# Fitting a minibinder to a Spiroplasma PPC domain protein

The starting design is an 84-residue minibinder that lays its first and third helices against the target, a PPC domain-containing protein from an unclassified Spiroplasma.

Starting design: SDESEEQFKALFKKQYANTLKEQIAVLKKLAKSMDPEKRKELEKLIDDVEDAQDKIENGGFTDDEVDDFAKALSKLRKFMRAVQ

Target, possibly a single domain of the protein: MELREKGLDLIVYLNTGEEISKIINKIVREYKIIDAKVTGYGWLSFLEYGVLIENDPIFSQKNHLIELVTVGSLIGLVEEHEMKLMVSAATKKGQHIGEFINGTVVNEFSLTISIIKNDI

The predicted pose of the binder on its target:
């Protein structure tokens, strides 16, 4: 990966074969990030995401894509070291939207991690 | 790079020291209007956050110091959500 620091923004360029959740967790640990905004876009060879099926009780269904995936939007927060991200993606089969769990990069993927002030 | 990392850590350390002062002052005032059991709990949670901030500010900026701050902040956040 390549990482650029611009103020409180971390701009991250991921390479083929890198896992997005592992890279984010590595950066969060290395930079001692507690709270941040995360945005991203790019291409994946693997995407794991969840879809909320029931809200009372809460139940999410896990889905896996093992194919070329175009990610138009990865967006969410890191709170207390924990990621909560949503993904909007497309394959030749259609659109896929849900809670991001992990993805393996193919071609390229760009992340911005914007560190925000801690508050209560 | 090592130079960029040091500058970023210094900015982060400053952010931790400053980010909660105004909110903590408001919460200390709020605690005085709460019933004694809730006040005692809130004052303890505030103290734990302040202690963790002091350790980060005066320490080596270690993973353990940051983890302790995150845990203290999480407990305070949970308490505030519960009392609204």
């Amino acid at each position: 990966m390549e990482l650029r620091e611009k103020g409180l923004d971390l701009i991250v360029y991921l390479n083929t074969g890198e896992e997005i959740s592992k890279i984010i967790n590595k950066i969060v640990r290395e930079y001692k990030i507690i709270d941040a905004k995360v945005t991203g876009y790019g291409w994946l060879s693997f995407l794991e995401y969840g879809v909320l099926i029931e809200n009372d009780p809460i139940f999410s269904q896990k889905n896996h894509l093992i194919e070329l995936v175009t990610v138009g939007s990865l967006i969410g927060l890191v709170e207390e070291h924990e990621m909560k991200l949503m993904v909007s993606a497309a394959t030749k089969k259609g659109q896929h939207i849900g809670e991001f769990i992990n993805g393996t990069v193919v071609n390229e993927f760009s992340l911005t991690i914007s560190i925000i002030k801690n508050d209560i | 790079s090592d130079e960029s990392e040091e500058q970023f850590k210094a900015l982060f350390k400053k952010q931790y020291a400053n980010t909660l002062k105004e909110q903590i002052a408001v919460l200390k005032k709020l605690a005085k209007s709460m019933d004694p059991e809730k006040r005692k709990e809130l004052e303890k949670l505030i103290d734990d956050v302040e202690d963790a901030q002091d350790k980060i500010e005066n320490g080596g900026f270690t993973d353990d110091e940051v983890d302790d701050f995150a845990k203290a902040l999480s407990k305070l956040r949970k308490f505030m959500r519960a009392v609204q």

Every structure and outcome here is a computed prediction, not an experimental result.

On the binder's first helix, Phe8 sits against target Leu10, Tyr31 and Ile115, while Leu20, Gln23 and Leu27 gather at the target's terminal Ile120. Binder Tyr16, Val66 and Phe69 surround target Ile34. The third helix adds salt bridges, from binder Asp63 to target Lys32 and from binder Arg77 to target Asp35 and Glu80. Mutations are always in the binder, and each mutant is compared with the incumbent, the best design so far.

## Phe8Gln + Leu20Gln + Leu73Phe

Q: Imagine a mutant differing from the incumbent only by Phe8Gln + Leu20Gln + Leu73Phe. How would its affinity compare?

A: Predicted affinity is lower. Polar glutamines replace the ring on target Leu10, Tyr31 and Ile115 and a leucine on target Ile120, while position 73 grows beside target Asn118. No reliable pose emerges. Lost hydrophobic packing is a plausible cause, though no single mutation can be blamed.

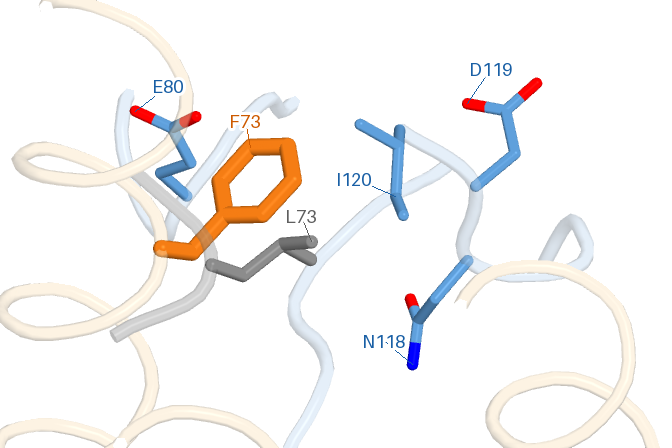
Leu73Phe overlaid on the incumbent's pose near target Asn118 and Ile120, with the old side chain gray, the new one orange and target residues blue. Only one of the repeated predictions is pictured each time, with dashes for its possible hydrogen bonds; only those that persist from model to model count as bonds in the text.

## Leu27Ile + Phe61Tyr + Asp63Ser

Q: Can you tell whether Leu27Ile + Phe61Tyr + Asp63Ser makes this a weaker binder?

A: Yes, it is predicted to be weaker. In the incumbent, Leu27 touches target Ile120, while loop residue Phe61 and nearby Asp63 hold target Lys32. Serine cannot form that salt bridge, which may help explain why the mutant's placement is uncertain.

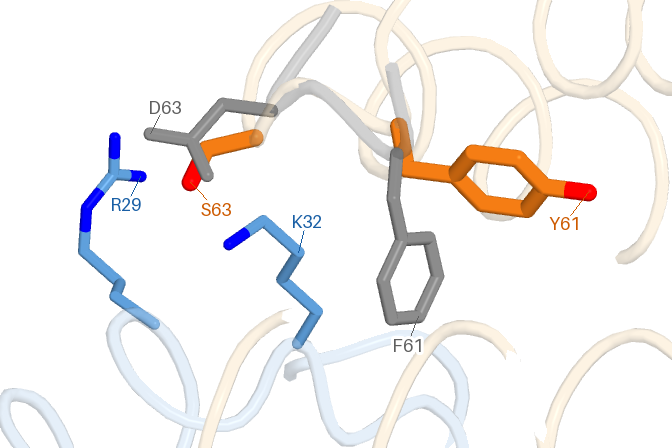
Asp63Ser and Phe61Tyr with target Arg29 and Lys32.

## Tyr16Trp + Thr19His + Ser74Arg

Q: How does Tyr16Trp + Thr19His + Ser74Arg alter recognition of the target?

A: Modelled recognition worsens. Binder Tyr16 ordinarily rests on target Ile34 and Asn118, Thr19 grazes the target's tail, and Ser74 hydrogen-bonds to target Glu80. Every replacement is larger, so crowding may be why no convincing complex forms.

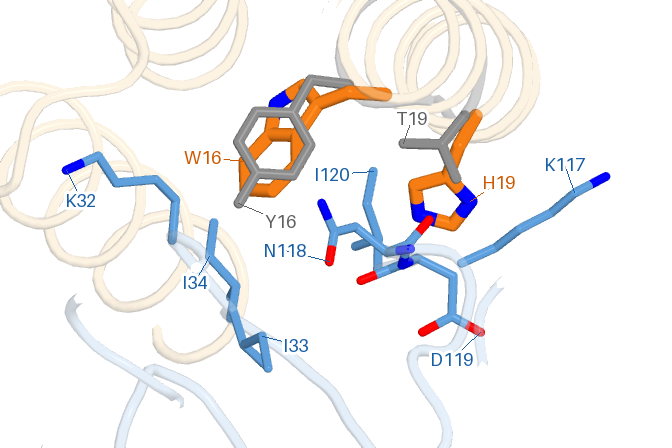
Thr19His and Tyr16Trp overlaid near target Ile34, Lys117 and Asn118.

## Leu11Met + Phe61Met + Asp63Glu

Q: Is there any binding benefit from Leu11Met + Phe61Met + Asp63Glu?

A: None; it is a predicted liability. Flexible methionines replace the leucine on target Leu8 and the ring on target Lys32, and the acid paired with that lysine lengthens. Shape may matter even when charge and hydrophobicity are conserved, but the new contacts are unresolved.

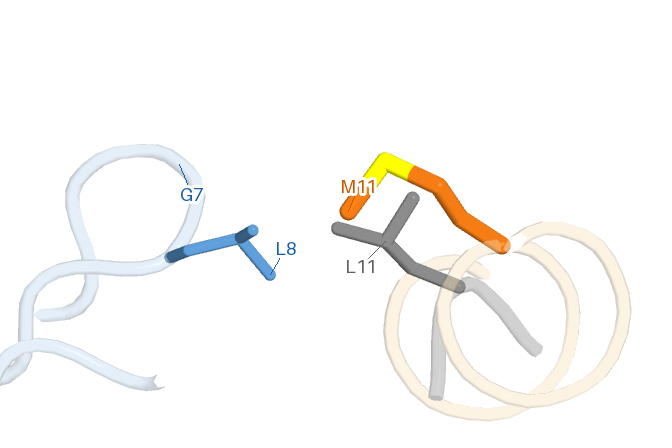
Leu11Met overlaid near target Gly7 and Leu8.

## Phe12Leu + Phe61Gly + Leu76Ala

Q: Does Phe12Leu + Phe61Gly + Leu76Ala leave binding intact?

A: No, it is expected to impair binding. Binder Phe12 has no consistent partner here, whereas the other mutations strip away side chains covering target Lys32 and Ile120. That loss could account for the lack of a settled pose.

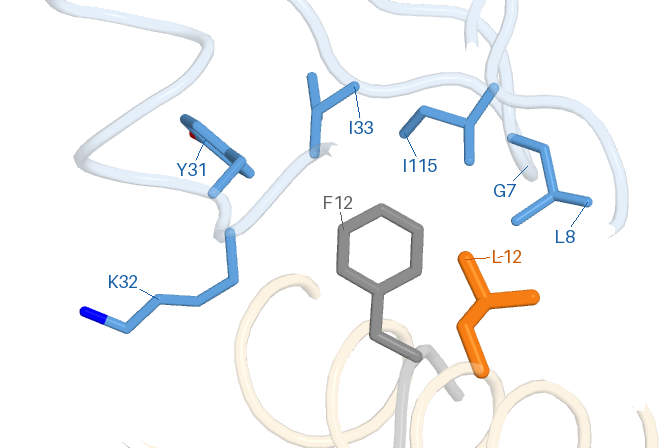
Phe12Leu overlaid near target Leu8, Tyr31 and Ile115.

## Phe8Tyr + Phe12Ser + Asp63Leu

Q: Suppose the only changes are Phe8Tyr + Phe12Ser + Asp63Leu. How would affinity compare?

A: Predicted affinity is roughly unchanged, so the incumbent stays. Binder Tyr8 keeps the ring's partners and adds target Leu8, while Ser12 only brushes target Ile115. Binder Leu63 trades the salt bridge for packing on target Arg29 and Lys32. Binder Phe61 gains a backbone hydrogen bond with that lysine, but Leu11 and Gln15 lose their packing, so gains and losses may cancel.

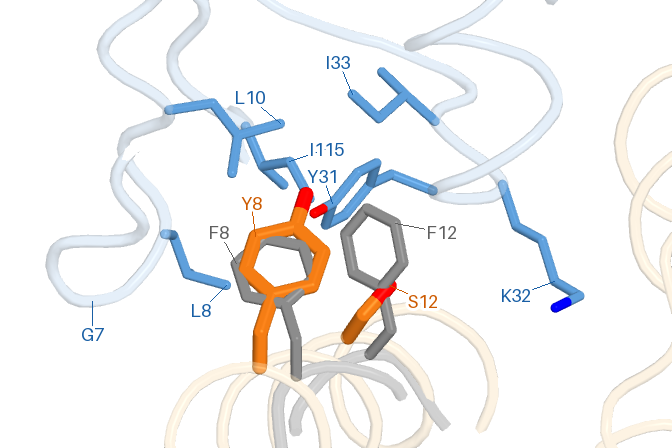
Phe8Tyr and Phe12Ser with target Leu8, Leu10, Tyr31 and Ile115.

## Glu5Lys

Q: Would you say Glu5Lys weakens the binder?

A: It is predicted to be no weaker, just equivalent, and is not kept. Where glutamate has no lasting contact, this first-helix lysine forms a salt bridge with target Glu30 and leans on target Tyr31. Possibly offsetting that, binder Asp67 releases target His81 and binder Leu73 leaves target Ile120.

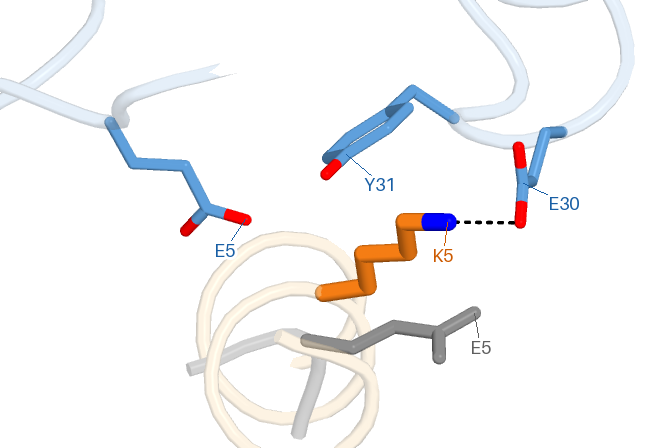
Glu5Lys with target Glu30 and Tyr31.

## Glu5Lys + Thr19Asp + Gln23Asn

Q: What does Glu5Lys + Thr19Asp + Gln23Asn do to recognition?

A: Predicted recognition improves, and this mutant becomes the incumbent. Binder Lys5 again pairs with target Glu30. Where threonine hardly reaches, Asp19 hydrogen-bonds to both the backbone and side chain of target Asn118. The shorter Asn23 gives up target Asp119 but keeps the bond to the backbone of target Ile120. Since Glu5Lys alone is neutral, the gain probably needs one or both of its companions.

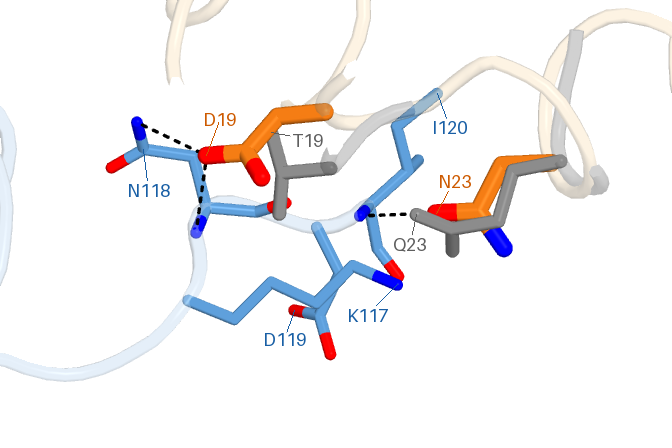
Gln23Asn and Thr19Asp with target Asn118, Asp119 and Ile120.

## Lys9Arg + Asn23Phe + Ala70Phe

Q: Does binding gain anything from Lys9Arg + Asn23Phe + Ala70Phe?

A: No, the predicted penalty is large, with no dependable pose. Binder Lys9 only skims target Glu30, so the phenylalanines are likelier suspects. One removes an amide bonded to the backbone of target Ile120, and the other puts a ring where a methyl group meets target Ile34.

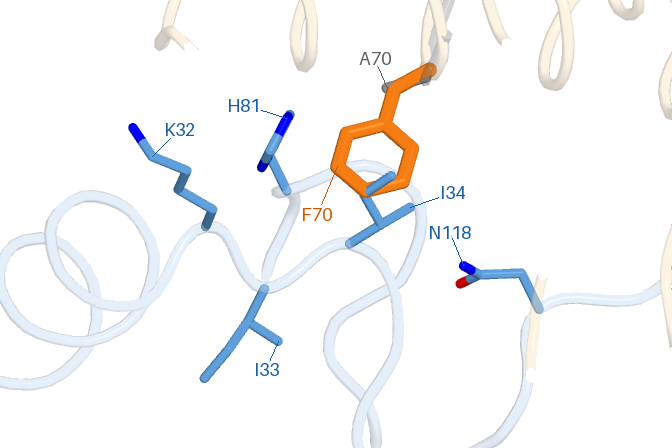
Ala70Phe overlaid near target Ile34 and His81.

## Ala70Ile

Q: Does Ala70Ile alone leave binding intact?

A: No, it severely impairs predicted binding. This third-helix alanine lies against target Ile34, and with isoleucine the binder cannot be placed reliably. The likely lesson is that a bulky, branched side chain does not fit, however hydrophobic its neighbour.

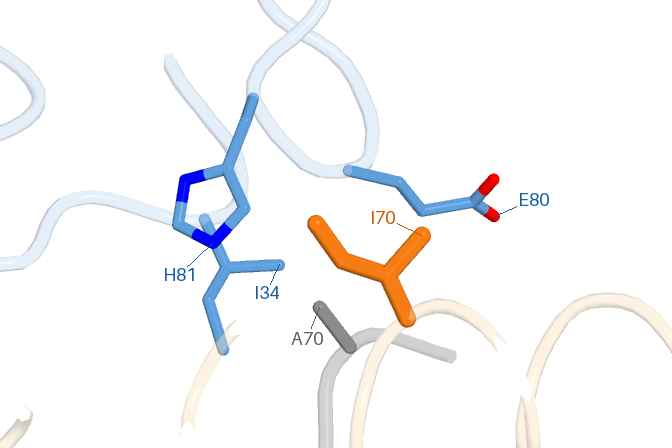
Ala70Ile overlaid near target Ile34, Glu80 and His81.

## Lys5Ala + Phe69Val + Leu76Ala

Q: Picture the incumbent with Lys5Ala + Phe69Val + Leu76Ala. Where would its affinity stand?

A: Computed affinity is far lower. The mutations remove the charge paired with target Glu30 and shrink side chains on target Ile34 and Ile120. The resulting pose is doubtful, perhaps because the interface thins in several places at once.

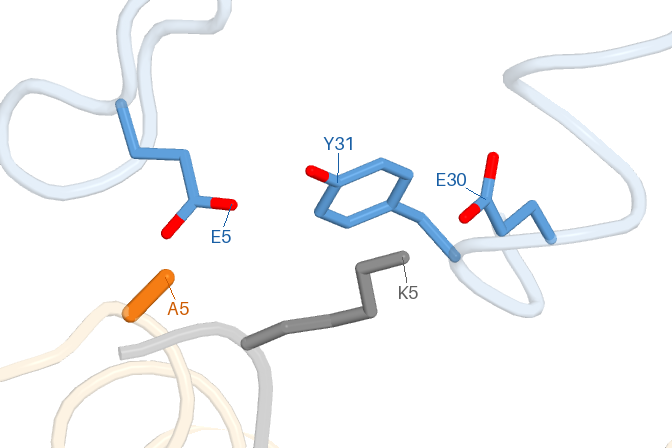
Lys5Ala overlaid near target Glu30 and Tyr31.

## Phe12Leu

Q: Might Phe12Leu by itself make a weaker binder?

A: It is predicted to be far stronger, in fact, and is carried forward. Binder Phe12 by now touches target Leu8 and Ile115, and leucine keeps the same partners, so those contacts do not explain the gain. The smaller side chain may let the helices reseat: binder Ser4, Leu11 and Ala70 now reach target Glu5, Gly7 and His81 respectively, although binder Asn23 and Asp67 lose polar contacts. The same mutation belongs to an earlier losing mutant, so a group's result need not hold for each member.

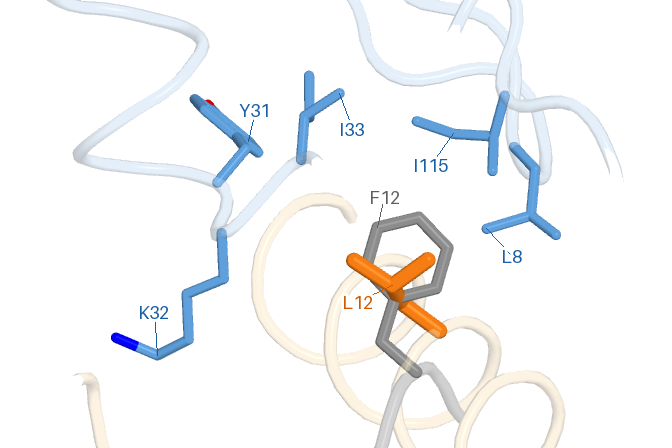
Phe12Leu with target Leu8, Lys32 and Ile115.

## Lys9Leu + Val49Leu + Ala70Ile

Q: How does recognition respond to Lys9Leu + Val49Leu + Ala70Ile?

A: It worsens greatly in the prediction, leaving no clear pose. Replacing binder Lys9 should relieve repulsion from target Lys32, and binder Val49, on the second helix, has no regular target contact. Ala70Ile, facing target Ile34 and His81, is harmful alone and is the probable cause.

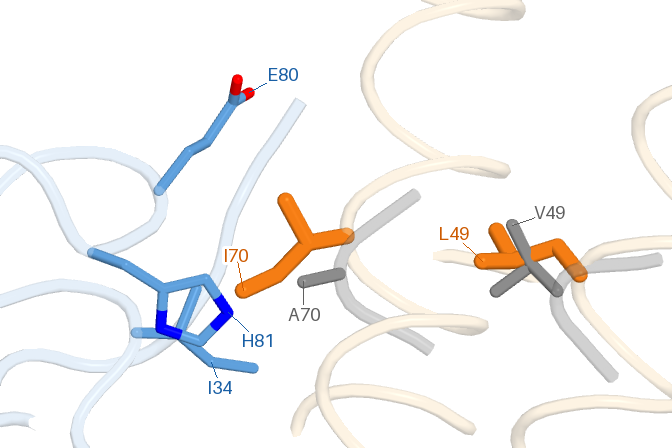
Ala70Ile and Val49Leu overlaid, with target Ile34, Glu80 and His81.

## Asp54Lys

Q: Is there any benefit from Asp54Lys?

A: None; it is a serious predicted liability. This second-helix aspartate has no stable contact with the target, so contacts cannot explain why the pose becomes unreliable. Reversing its charge might disturb the binder's own fold or overall electrostatics.

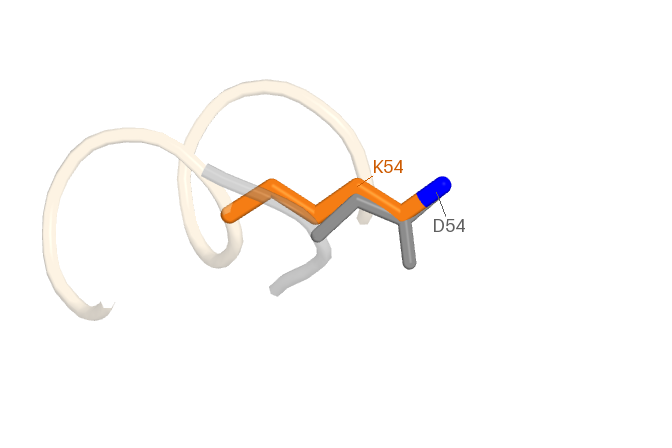
Asp54Lys overlaid on the incumbent's pose, with no target residue near enough to draw.

## Leu12Trp + Phe61Tyr + Thr62Ile

Q: Does binding survive Leu12Trp + Phe61Tyr + Thr62Ile intact?

A: No, predicted binding suffers badly. Binder Trp12 loses leucine's hold on target Leu8 and Ile115. In the binder's loop, Tyr61 now merely grazes target Lys32, as position 62 does before and after. Despite some new contacts elsewhere, binder Lys5 also leaves target Glu30 and Tyr31, suggesting that added bulk shifts the first helix.

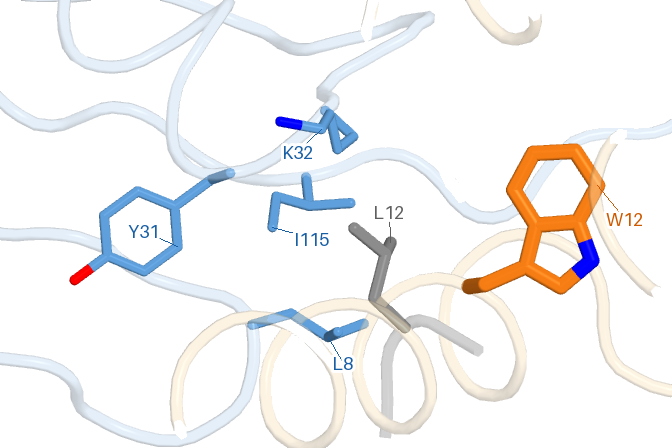
Leu12Trp with target Leu8, Tyr31, Lys32 and Ile115.

## Lys5Ile + Phe61Tyr + Arg77Tyr

Q: Consider a version carrying Lys5Ile + Phe61Tyr + Arg77Tyr. How would its affinity compare?

A: Expected affinity is much lower, and no trustworthy pose appears. The ring on target Lys32 gains a hydroxyl, and the positive charges facing target Glu30, Asp35 and Glu80 disappear. Leaving those acids unpaired plausibly contributes.

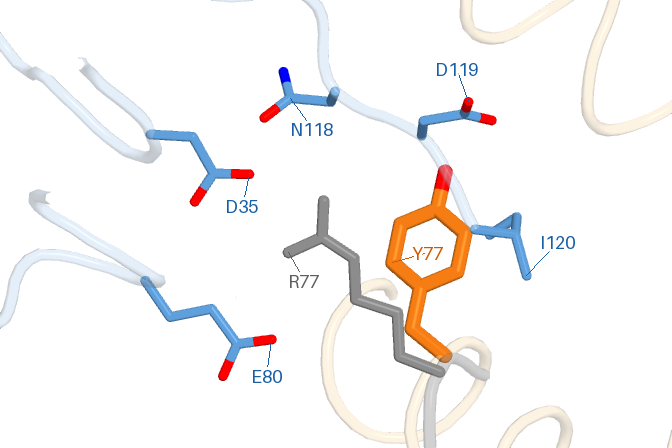
Arg77Tyr overlaid near target Asp35, Glu80 and Asp119.

## Tyr16His + Ala70Pro + Leu73Ile

Q: Do you expect Tyr16His + Ala70Pro + Leu73Ile to weaken the binder?

A: Yes, modelled binding is far weaker, with its geometry uncertain. Histidine may fall short of the backbone of target Lys32 and Ile34, to which binder Tyr16 hydrogen-bonds. Proline at the tight spot against target Ile34 could distort the third helix, and isoleucine reshapes the contact with target Asn118.

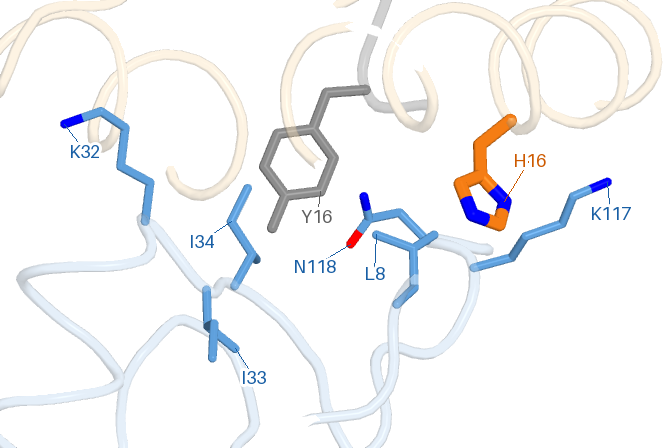
Tyr16His overlaid near target Lys32, Ile34 and Asn118.

## Lys9Leu + Phe69Met + Leu76Val

Q: How does Lys9Leu + Phe69Met + Leu76Val change recognition?

A: Predicted recognition improves, and all three mutations are kept. Binder Leu9 packs against target Tyr31 and Lys32, where lysine brought like charges together. Flexible Met69 retains target Ile34 and adds target Asn118, while Val76 still reaches target Ile120. Binder Glu22 gains a salt bridge to target Lys117, though binder Leu20 and Met80 leave the target's tail. Relief of repulsion is a reasonable explanation, but no mutant isolates it.

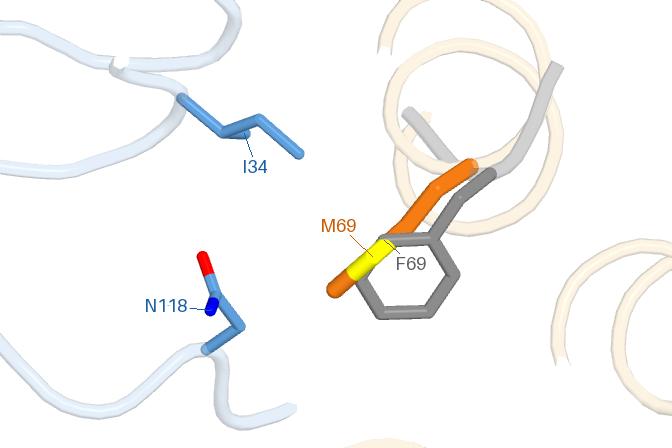
Phe69Met with target Ile34 and Asn118.

## The final design and what the target wants

The best design carries Glu5Lys + Lys9Leu + Phe12Leu + Thr19Asp + Gln23Asn + Phe69Met + Leu76Val. It is predicted to bind far better than the start, with a confidently modelled interface.

Final design: SDESKEQFLALLKKQYANDLKENIAVLKKLAKSMDPEKRKELEKLIDDVEDAQDKIENGGFTDDEVDDMAKALSKVRKFMRAVQ

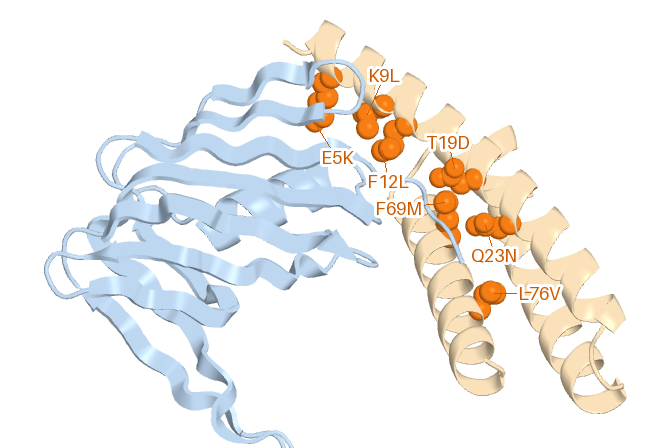
The whole final complex, target pale blue and binder pale orange, with side chains that differ from the start as orange spheres.

The predictions favor a hydrophobic first-helix face over target Leu8, Leu10, Tyr31 and Ile115, with an aromatic ring at binder position 8 and leucines at 9, 11 and 12. Leu12 has the clearest support, as the only mutation that helps on its own. Around target Ile34, they favor binder Tyr16 for its backbone hydrogen bonds, Val66 and Met69 for packing, and a small alanine at 70.

Along the target's tail, the favored design bonds to target Asn118 through binder Asp19 and Asn23 and covers target Ile120 with aliphatic side chains at 26, 27 and 76. Binder Arg77 meets target Asp35 and Glu80, binder Glu22 meets target Lys117, and binder Phe61 and Asp63 hold target Lys32. Not every salt bridge appears essential: leucine at 63 is tolerated in one combination, and binder Lys5 ends up simply resting on target Tyr31.

The predictions argue most directly against bulk at binder position 70 and lysine at 54. On the less certain evidence of combined mutations, they also discourage tryptophan at 12, replacing binder Tyr16, Phe61 or Arg77, and cutting hydrophobic contacts down to alanine or glycine.